The target was actin-related protein 2/3 complex subunit 5, from Basidiomycota.

Target sequence: MDNFRKIDIDQYDEDVISNEELVEPYPKSPEQALSDAKAKPTEVRTLIGRGDIAGALALILTDYPYGPNVVEAKTVTLQSLLEIVNSTKSSDISAAVKAISLDQRDALMKYLYKGLELGGEGEGINCAVLLGWHERLTEVAGTGCIVRAMSDRRTV

Starting minibinder, 68 residues: SEIERILRYLERLAKQQGDEDAIRSVAKLRKAVEEGDEEEILRVVKNVKSKYMKILMKMFVKVLEAEQ

Structure prediction before any mutation:
């Protein structure tokens, strides 16, 4: 009698259906993640204005928010990423990608795929820009970057 | 042209990946684009097996639509 009840309790444990078992959890609260993300746009714009694209990328690609519980922070961070991407001359992309770290290149590829999947109506120019970034990043980082980005459990 | 540049990139990428399905799919995509066969374009994008290529092809279609 008691064995069945103990088994039933374990079967109904939220660990069985927890999103934490399927994805990597973000180590900050949603409020802290959002605060951190909202603190970056002004400096991103300053770095873009100086032509420091690699600095702008490194800023937003360091400690970026991921996972299912920090949606607002992820949205703010993606917007900052797209602002950098859309503000960068085609001739400057390769240099910017070469100047960021391996981990930042893989994170950038995740964001490029997120932007490509979310590419909306009336963003044809953005689609061509995102495809151009994908090409330049792949040339620098190799196609293994795509494989790592597509399989990373830290969802952006 | 921008369209031709993107098609060449997709072809190169599929070959670099050793992705036989993607290689065949990009060849079909090029032919469909050259013939203006919108139905075949959408079929190629739907049927390509790899997610990385399917997403790129969807964005390529958006670039095509914007050049209308």
């Amino acid at each position: 009698m008691d064995n069945f009840r103990k088994i039933d309790i374990d079967q109904y444990d939220e660990d069985v259906i927890s999103n934490e078992e399927l994805v990597e959890p973000y180590p900050k609260s949603p409020e802290q993640a959002l605060s951190d993300a909202k603190a970056k746009p002004t400096e991103v714009r300053t770095l873009i204005g100086r032509g420091d694209i690699a600095g702008a990328l490194a800023l937003i690609l360091t400690d970026y928010p991921y996972g299912p519980n920090v949606v607002e922070a992820k949205t703010v961070t993606l917007q900052s990423l797209l602002e950098i991407v859309n503000s960068t001359k085609s001739s400057d992309i390769s240099a910017a990608v070469k100047a960021i770290s391996l981990d930042q290149r893989d994170a950038l590829m995740k964001y490029l795929y997120k932007g490509l999947e979310l590419g909306g109506e009336g963003e044809g120019i953005n689609c061509a820009v995102l495809l151009g970034w994908h090409e330049r990043l792949t040339e620098v980082a190799g196609t293994g970057c795509i494989v790592r980005a597509m399989s990373d459990r830290r969802t952006v | 042209s921008e369209i031709e540049r993107i098609l060449r990139y997709l072809e190169r990428l599929a070959k670099q990946q050793g992705d036989e399905d993607a290689i065949r799919s990009v060849a079909k995509l090029r032919k469909a684009v050259e013939e203006g066969d919108e139905e075949e374009i959408l079929r190629v994008v739907k049927n390509v097996k790899s997610k990385y290529m399917k997403i790129l092809m969807k964005m390529f279609v958006k670039v095509l639509e914007a050049e209308q």

Every structure and every verdict on binding here came from prediction, not measurement.

The first mutant was Y9H+E67N. The binder's Tyr9, in helix 1, hydrogen-bonded to the target's His134 and Thr138 and lay against Glu135, while its Glu67, in helix 4, made no lasting contact. With these changes, the predicted verdict was improvement, and the mutant became the incumbent. His9 kept a hydrogen bond to His134 and rested on Glu135 and Thr138, while Asn67 stayed clear. A smaller polar ring apparently sufficed, but the contacts did not explain the gain.

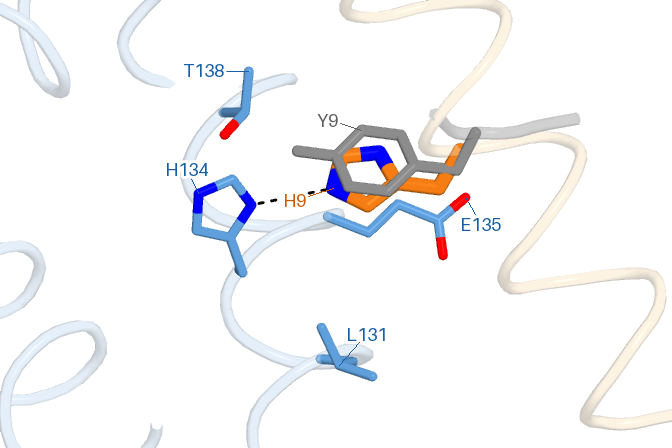
Y9H beside the target's His134, Glu135 and Thr138, with the old side chain gray, the new one orange and target residues blue. The close-ups each come from a single predicted structure, whose polar contacts are dashed; the text goes by what most predictions agree on, which may be fewer bonds.

Next came I6Y+Q16H+Y52N+K62R. In helix 1, Ile6 touched the target's Leu131 and Gln16 its Thr143; in helix 4, Tyr52 lay against its Tyr113 and Ile146, and Lys62 against its Cys127. The modelled interaction was badly undermined. Tyr6 and Arg62 added hydrogen bonds to the target's backbone, but the binder's Leu56 lost Leu131. Perhaps polar Asn52 suited its greasy surroundings poorly, though no single change could be blamed.

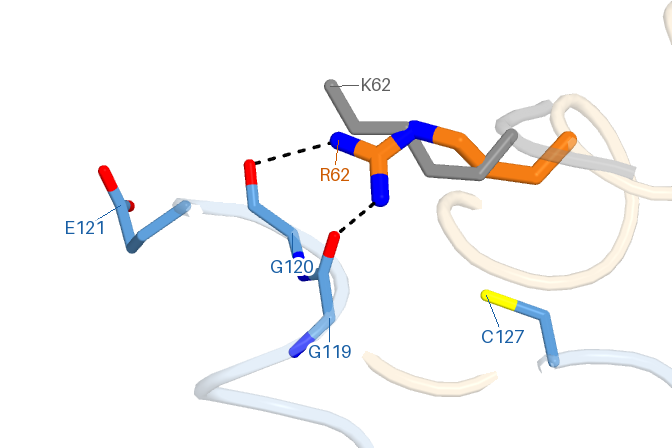
K62R near the target's Gly119, Gly120 and Cys127.

In E2Y+I6Y+L56Y+M59V, Glu2 had touched the target's Ala128 and Ile6 its Leu131. Leu56 had sat among the target's Tyr113, Leu131 and His134, and Met59 among its Leu116, Gly119, Cys127 and Leu131. The mutant showed a large loss in predicted affinity relative to the incumbent. It could not be placed reliably on the target. Several tyrosines may have crowded the surface around Leu131, but that remained a guess.

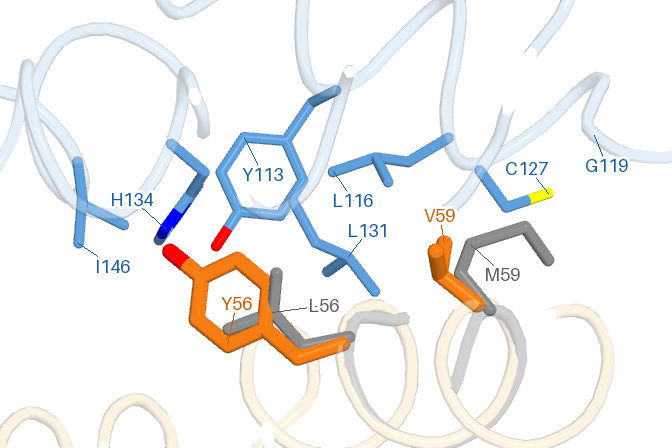
L56Y+M59V, laid onto the earlier design's pose, with the target's Tyr113, Leu116, Leu131 and His134.

K51E+L56F altered Lys51, which had no persistent partner in the incumbent, and again Leu56, among the target's Tyr113, Leu131 and His134. The pair made the binder bind much worse in the model. Phe56 kept those neighbors, but farther along helix 4, Met59, Lys62 and Val63 each lost contact with a partner. The larger ring may have propped the helix away, and Glu51 may have been repelled by the target's Glu117.

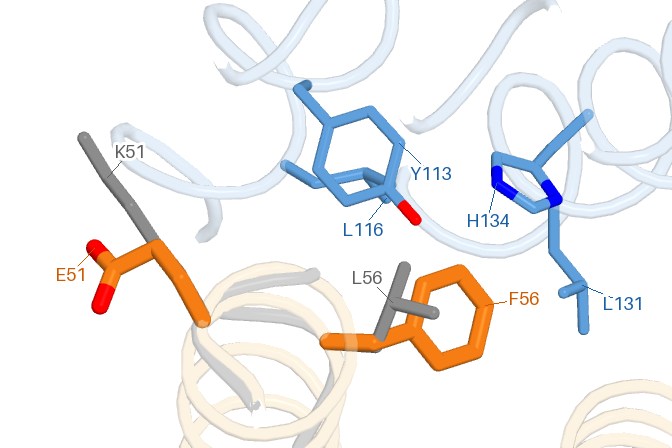
L56F+K51E, with the old binder laid onto the new pose, showing the target's Tyr113, Leu131 and His134.

L10F+K51R changed Leu10 in helix 1 and Lys51 in helix 4, neither in regular contact with the target. The prediction was an improvement, and this became the incumbent. Phe10 reached the target's Leu131, while Arg51 formed a salt bridge with its Glu117 and lay against its Met150. Arginine's long stem and broad positive tip plausibly suited that mix of acid and hydrocarbon, although either change could have supplied the gain.

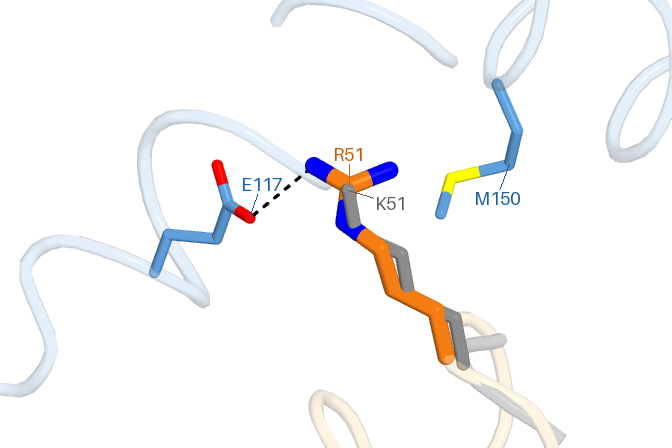
K51R with the target's Glu117 and Met150.

R5S+R51E replaced Arg5, which formed a salt bridge with the target's Glu135 close to its Arg136, and Arg51, the partner of its Glu117. This yielded a far looser predicted binder. The pose shifted, with Ser5 grazing the target's Cys127 and Leu131, and Glu51 meeting its Val147. Losing both bridges, and swapping one base for an acid, probably removed charges that helped orient the helices.

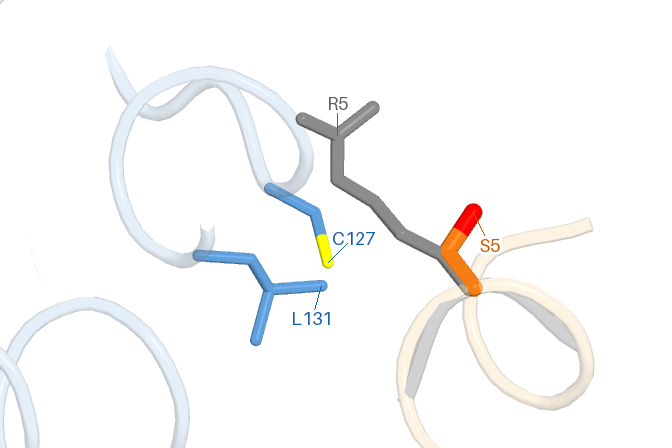
R5S, with the old binder laid onto the new pose, near the target's Cys127 and Leu131.

R51I+M59F changed the same Arg51 along with Met59, which lay across the target's Leu116, Gly119, Cys127 and Leu131. The computed verdict was severe impairment. Ile51 retained the target's Met150 but could not pair with Glu117, and the binder's Tyr52 lost Met150. Phe59 kept methionine's neighbors and added the target's Leu130. That extra contact evidently did not make up for the missing bridge, or the rigid ring was itself a burden.

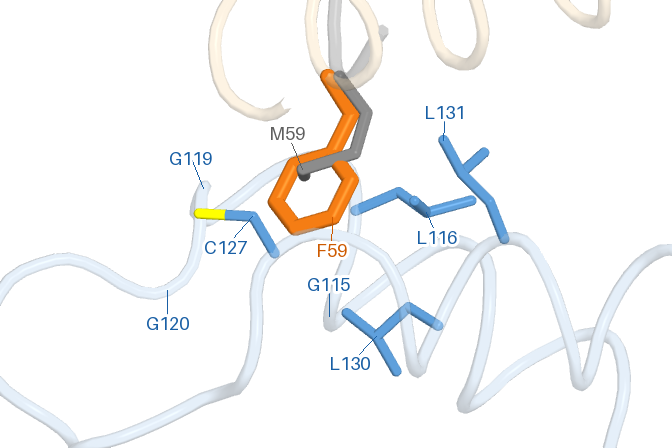
M59F among the target's Leu116, Gly119, Cys127, Leu130 and Leu131.

H9T+Q17N shortened His9, hydrogen-bonded to the target's His134, and Gln17, hydrogen-bonded to its Thr143. The predicted interaction was greatly weakened. Asn17 kept its bond, but Thr9 left His134 and bonded to Glu135. The binder's Arg5 lost its bridge to Glu135, and Phe10 lost Leu131. Threonine may have been too short to stand in for a ring against His134, unsettling helix 1.

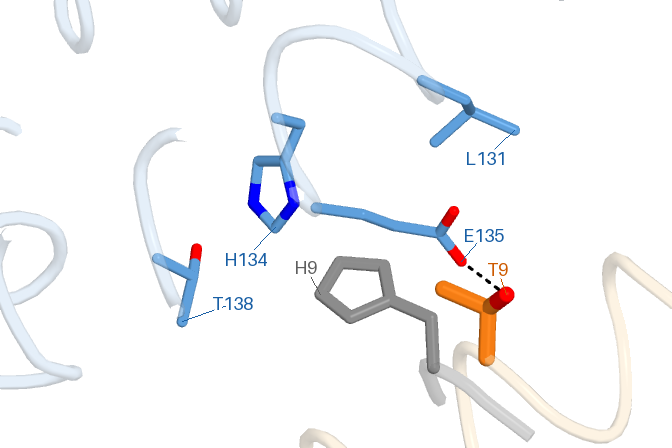
H9T beside the target's His134, Glu135 and Thr138.

Q16R+M59F combined a change at Gln16, which touched the target's Thr143, with another replacement of Met59, over its Leu116 and Cys127. Predicted affinity fell below the incumbent's. Arg16 still touched Thr143, and Phe59 again reached Leu130. This second loss cast suspicion on phenylalanine at 59. It was milder than with R51I+M59F, hinting that removing Arg51 had carried its own cost.

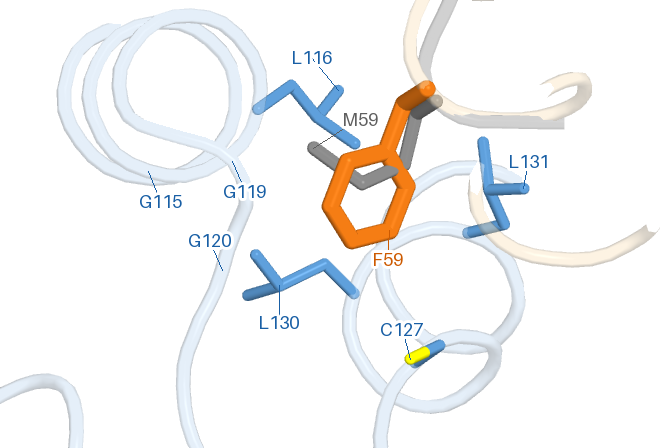
M59F with the target's Leu116, Cys127, Leu130 and Leu131.

In L13N+L56D, Leu13 had rested on the target's Thr143 and Ile146, and Leu56 on its Tyr113 and His134. The changes made the binder bind far worse, by prediction. Asn13 only brushed the surface, and Asp56 hydrogen-bonded to Tyr113 but lost His134. The binder's Phe10 also lost Leu131, and Tyr52 its backbone bond to Tyr113. Burying polar groups means stripping away their water, a cost the new hydrogen bond probably could not repay.

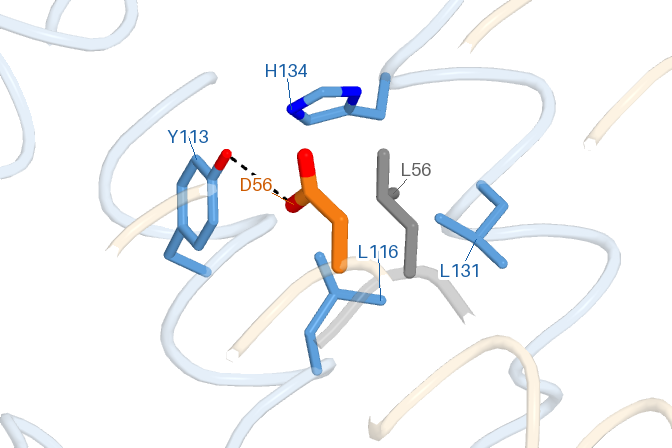
L56D among the target's Tyr113, Leu131 and His134.

E2I+Y52L replaced Glu2, which just skimmed the target's Ala128, and Tyr52, which hydrogen-bonded through the backbone to its Tyr113 and lay against Ile146 and Met150. The computed result was a major setback. The binder adopted another pose, with Ile2 on the target's Cys127 and Leu131, and Leu52 on its Thr143 and Ile146, away from Tyr113. A new greasy spot at position 2 might have encouraged the move, or leucine might have anchored poorly.

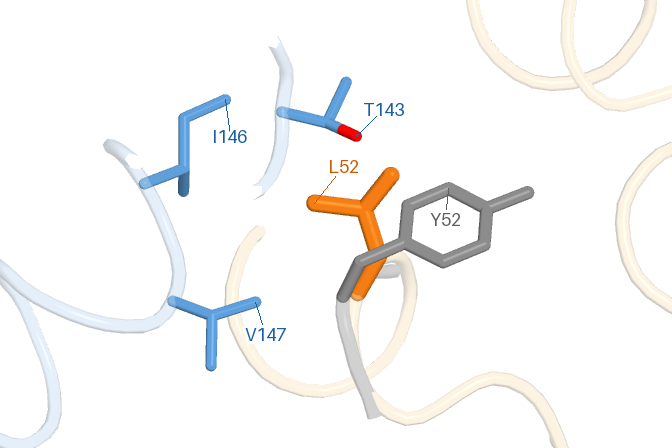
Y52L, with the old binder laid onto the new pose, near the target's Thr143, Ile146 and Val147.

H9R+L56T changed both His9 and Leu56, which met the target's His134 from different helices. It yielded a much looser binder in the prediction. No trustworthy pose emerged, so there were no contacts to inspect. Exchanging a ring for a flexible charge, and leucine for a small polar residue, may have removed support for His134 from both helices.

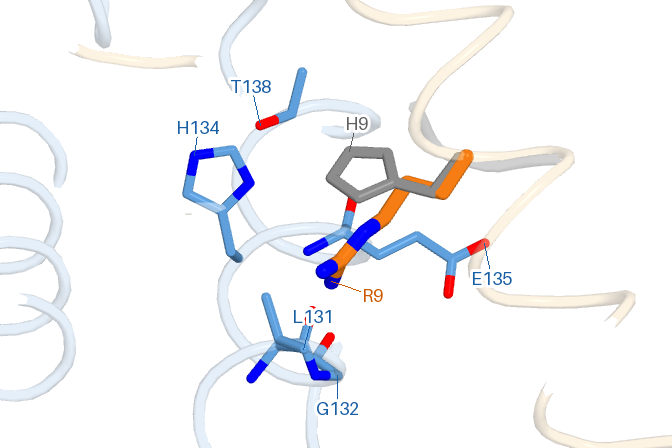
H9R, laid onto the earlier design's pose, with the target's His134, Glu135 and Thr138.

Then came Q17M+Y52P+M59G+K62E. Gln17 hydrogen-bonded to the target's Thr143, Tyr52 engaged its Tyr113, Ile146 and Met150, Met59 covered its Leu116 and Leu131, and Lys62 touched its Cys127. The predicted verdict was improvement, and the mutant took over as incumbent. Pro52 kept all of tyrosine's partners and the backbone bond, while Glu62 lay against the target's Gly119 and Cys127. Met17 and Gly59 made only glancing contact. Proline often suits a helix's first turn, and less bulk at 59 may have let helix 4 settle, but neither was tested alone.

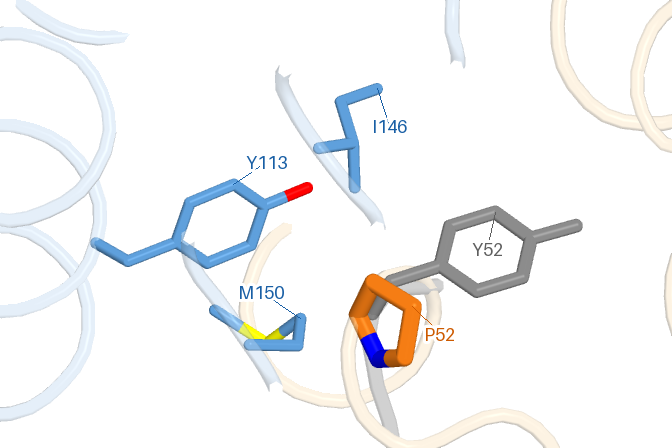
Y52P with the target's Tyr113, Ile146 and Met150.

F10D+I55V altered Phe10, on the target's Leu131, and Ile55, on its Tyr113, Leu116 and Glu117. The modelled interaction was essentially undisturbed, and the incumbent stayed. Val55 kept the same partners, Asp10 had none, and the binder's Lys58 gained a salt bridge to Glu117. Phe10 therefore looked dispensable here, unless the new bridge masked its loss.

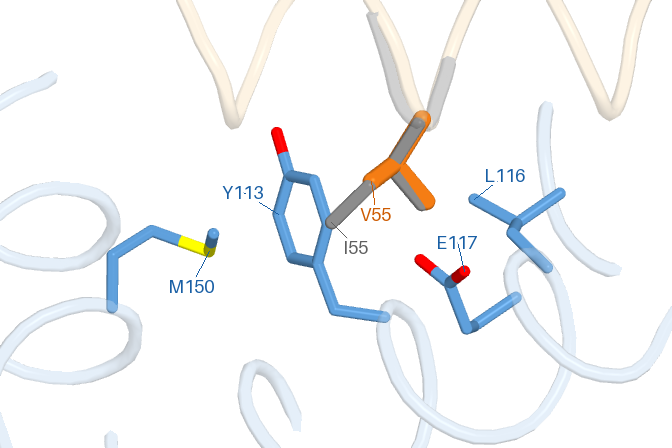
I55V with the target's Tyr113, Leu116 and Glu117.

In R5S+H9Y+I41V+M57F, Arg5 had bridged to the target's Glu135 and His9 had bonded to its His134, while Ile41 and Met57 were off the interface. Predicted affinity was about level with the incumbent's, so nothing was carried forward. Ser5 lost contact, Val41 and Phe57 made none, and Tyr9 restored the original hydrogen bonds to His134 and Thr138. Arg5 seemed expendable in this setting, pointing toward R51E as the likelier culprit in R5S+R51E.

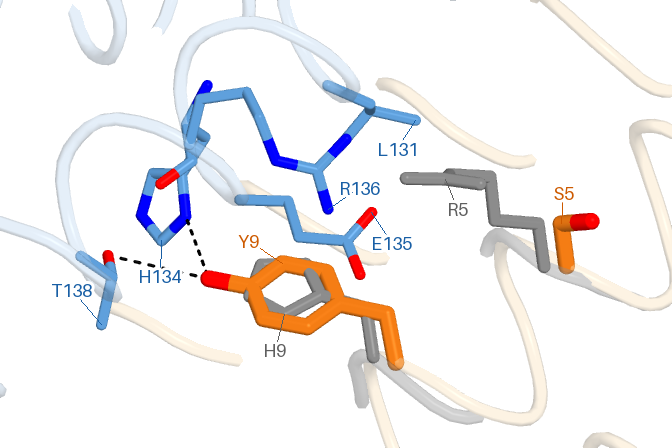
H9Y+R5S near the target's His134, Glu135, Arg136 and Thr138.

H9Y+E62K put starting residues back in place of His9, bonded to the target's His134, and Glu62, against its Gly119 and Cys127. The mutant was predicted to bind much like the incumbent, which remained. Tyr9 again bonded to His134 and Thr138, Lys62 touched only Cys127, and the binder's Arg5 lost its salt bridge. Either ring seemed acceptable at 9, and either charge at 62.

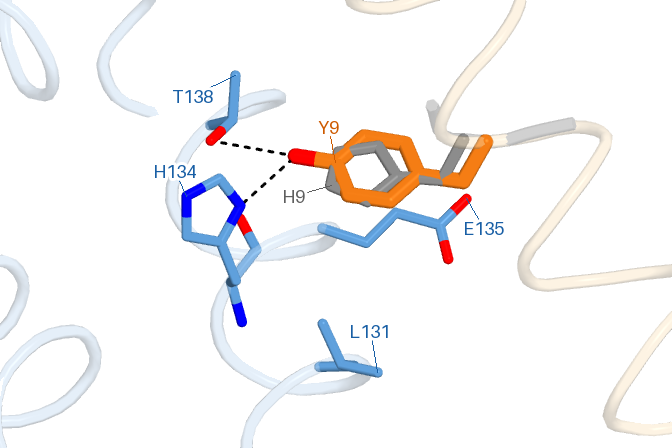
H9Y beside the target's His134, Glu135 and Thr138.

I6M+G59F changed Ile6, on the target's Leu131, and Gly59, which hardly reached its Leu116, Cys127 and Leu131. In the model, this was a large setback. Met6 kept Leu131 and Phe59 filled the space above those residues, but the binder's Leu56 lost Leu131 and Val63 lost Ala128. As with the earlier Phe59 mutants, the ring's added contacts came with a poorer prediction, perhaps because it wedged the surfaces apart.

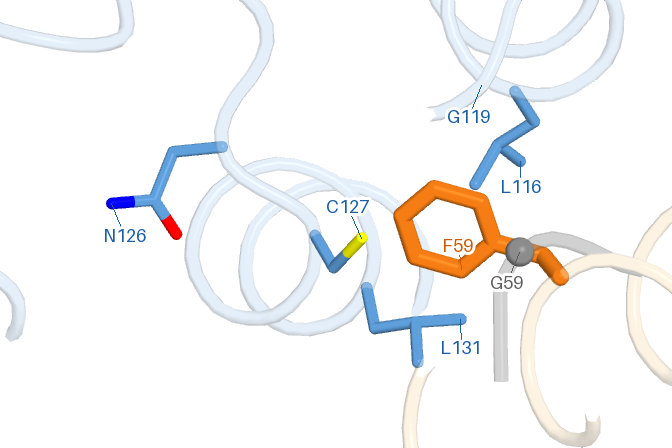
G59F among the target's Leu116, Gly119, Cys127 and Leu131.

R5P+L13I+L56A+F60P replaced Arg5, paired with the target's Glu135; Leu13, on its Ile146; Leu56, among its Tyr113, Leu131 and His134; and Phe60, which grazed Leu131. It yielded a far looser predicted binder. Pro60 touched Leu131, but Pro5 lost contact, Ile13 left Ile146, and Ala56 scarcely reached the target. Shrinking leucine probably left a gap, and a proline in mid-helix may have distorted helix 4.

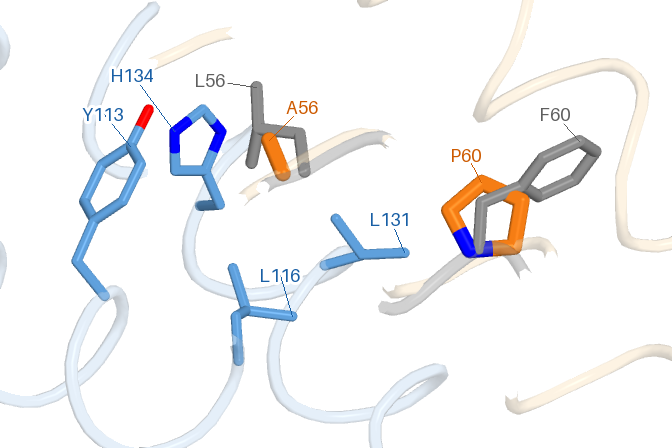
L56A+F60P with the target's Tyr113, Leu116, Leu131 and His134.

The best design overall carried Y9H+L10F+Q17M+K51R+Y52P+M59G+K62E+E67N. It had a confidently modelled interface and was predicted to bind far better than the start.

Final sequence: SEIERILRHFERLAKQMGDEDAIRSVAKLRKAVEEGDEEEILRVVKNVKSRPMKILMKGFVEVLEANQ

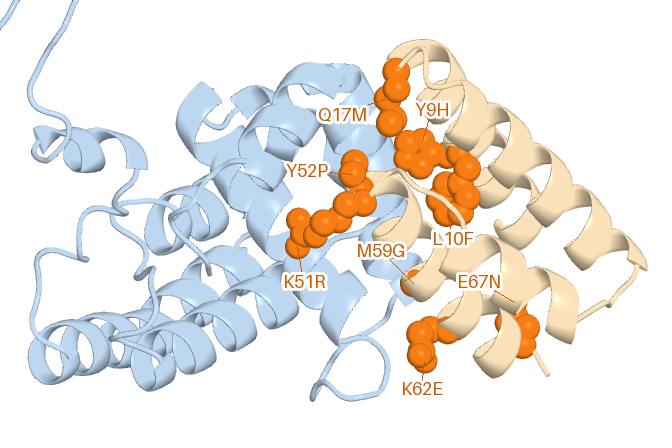
The whole final complex, with the target pale blue, the binder pale orange and side chains that differ from the start as orange spheres.

So what did this target want? Changes always came in groups, so the lessons were inferences. The predictions favored helix 4 laying modest nonpolar side chains on the target's Tyr113, Leu116, Leu131 and Ile146: proline or tyrosine at binder position 52, isoleucine or valine at 55, and above all leucine at 56, where every replacement appeared in a much poorer mutant. They also favored Arg51 opposite the target's Glu117, little bulk at 59, and Val63 retained against its Cys127 and Ala128.

On helix 1, the predictions favored histidine or tyrosine at 9, hydrogen-bonded to the target's His134, with Ile6 and Leu13 covering its Leu131 and Ile146. Arg5 and Arg12 paired with its Glu135, although positions 5, 10 and 62 tolerated some variation. The things to avoid were an acid at 51, phenylalanine at 59, and larger, smaller or polar substitutes for Leu56, even when they offered an extra contact or hydrogen bond.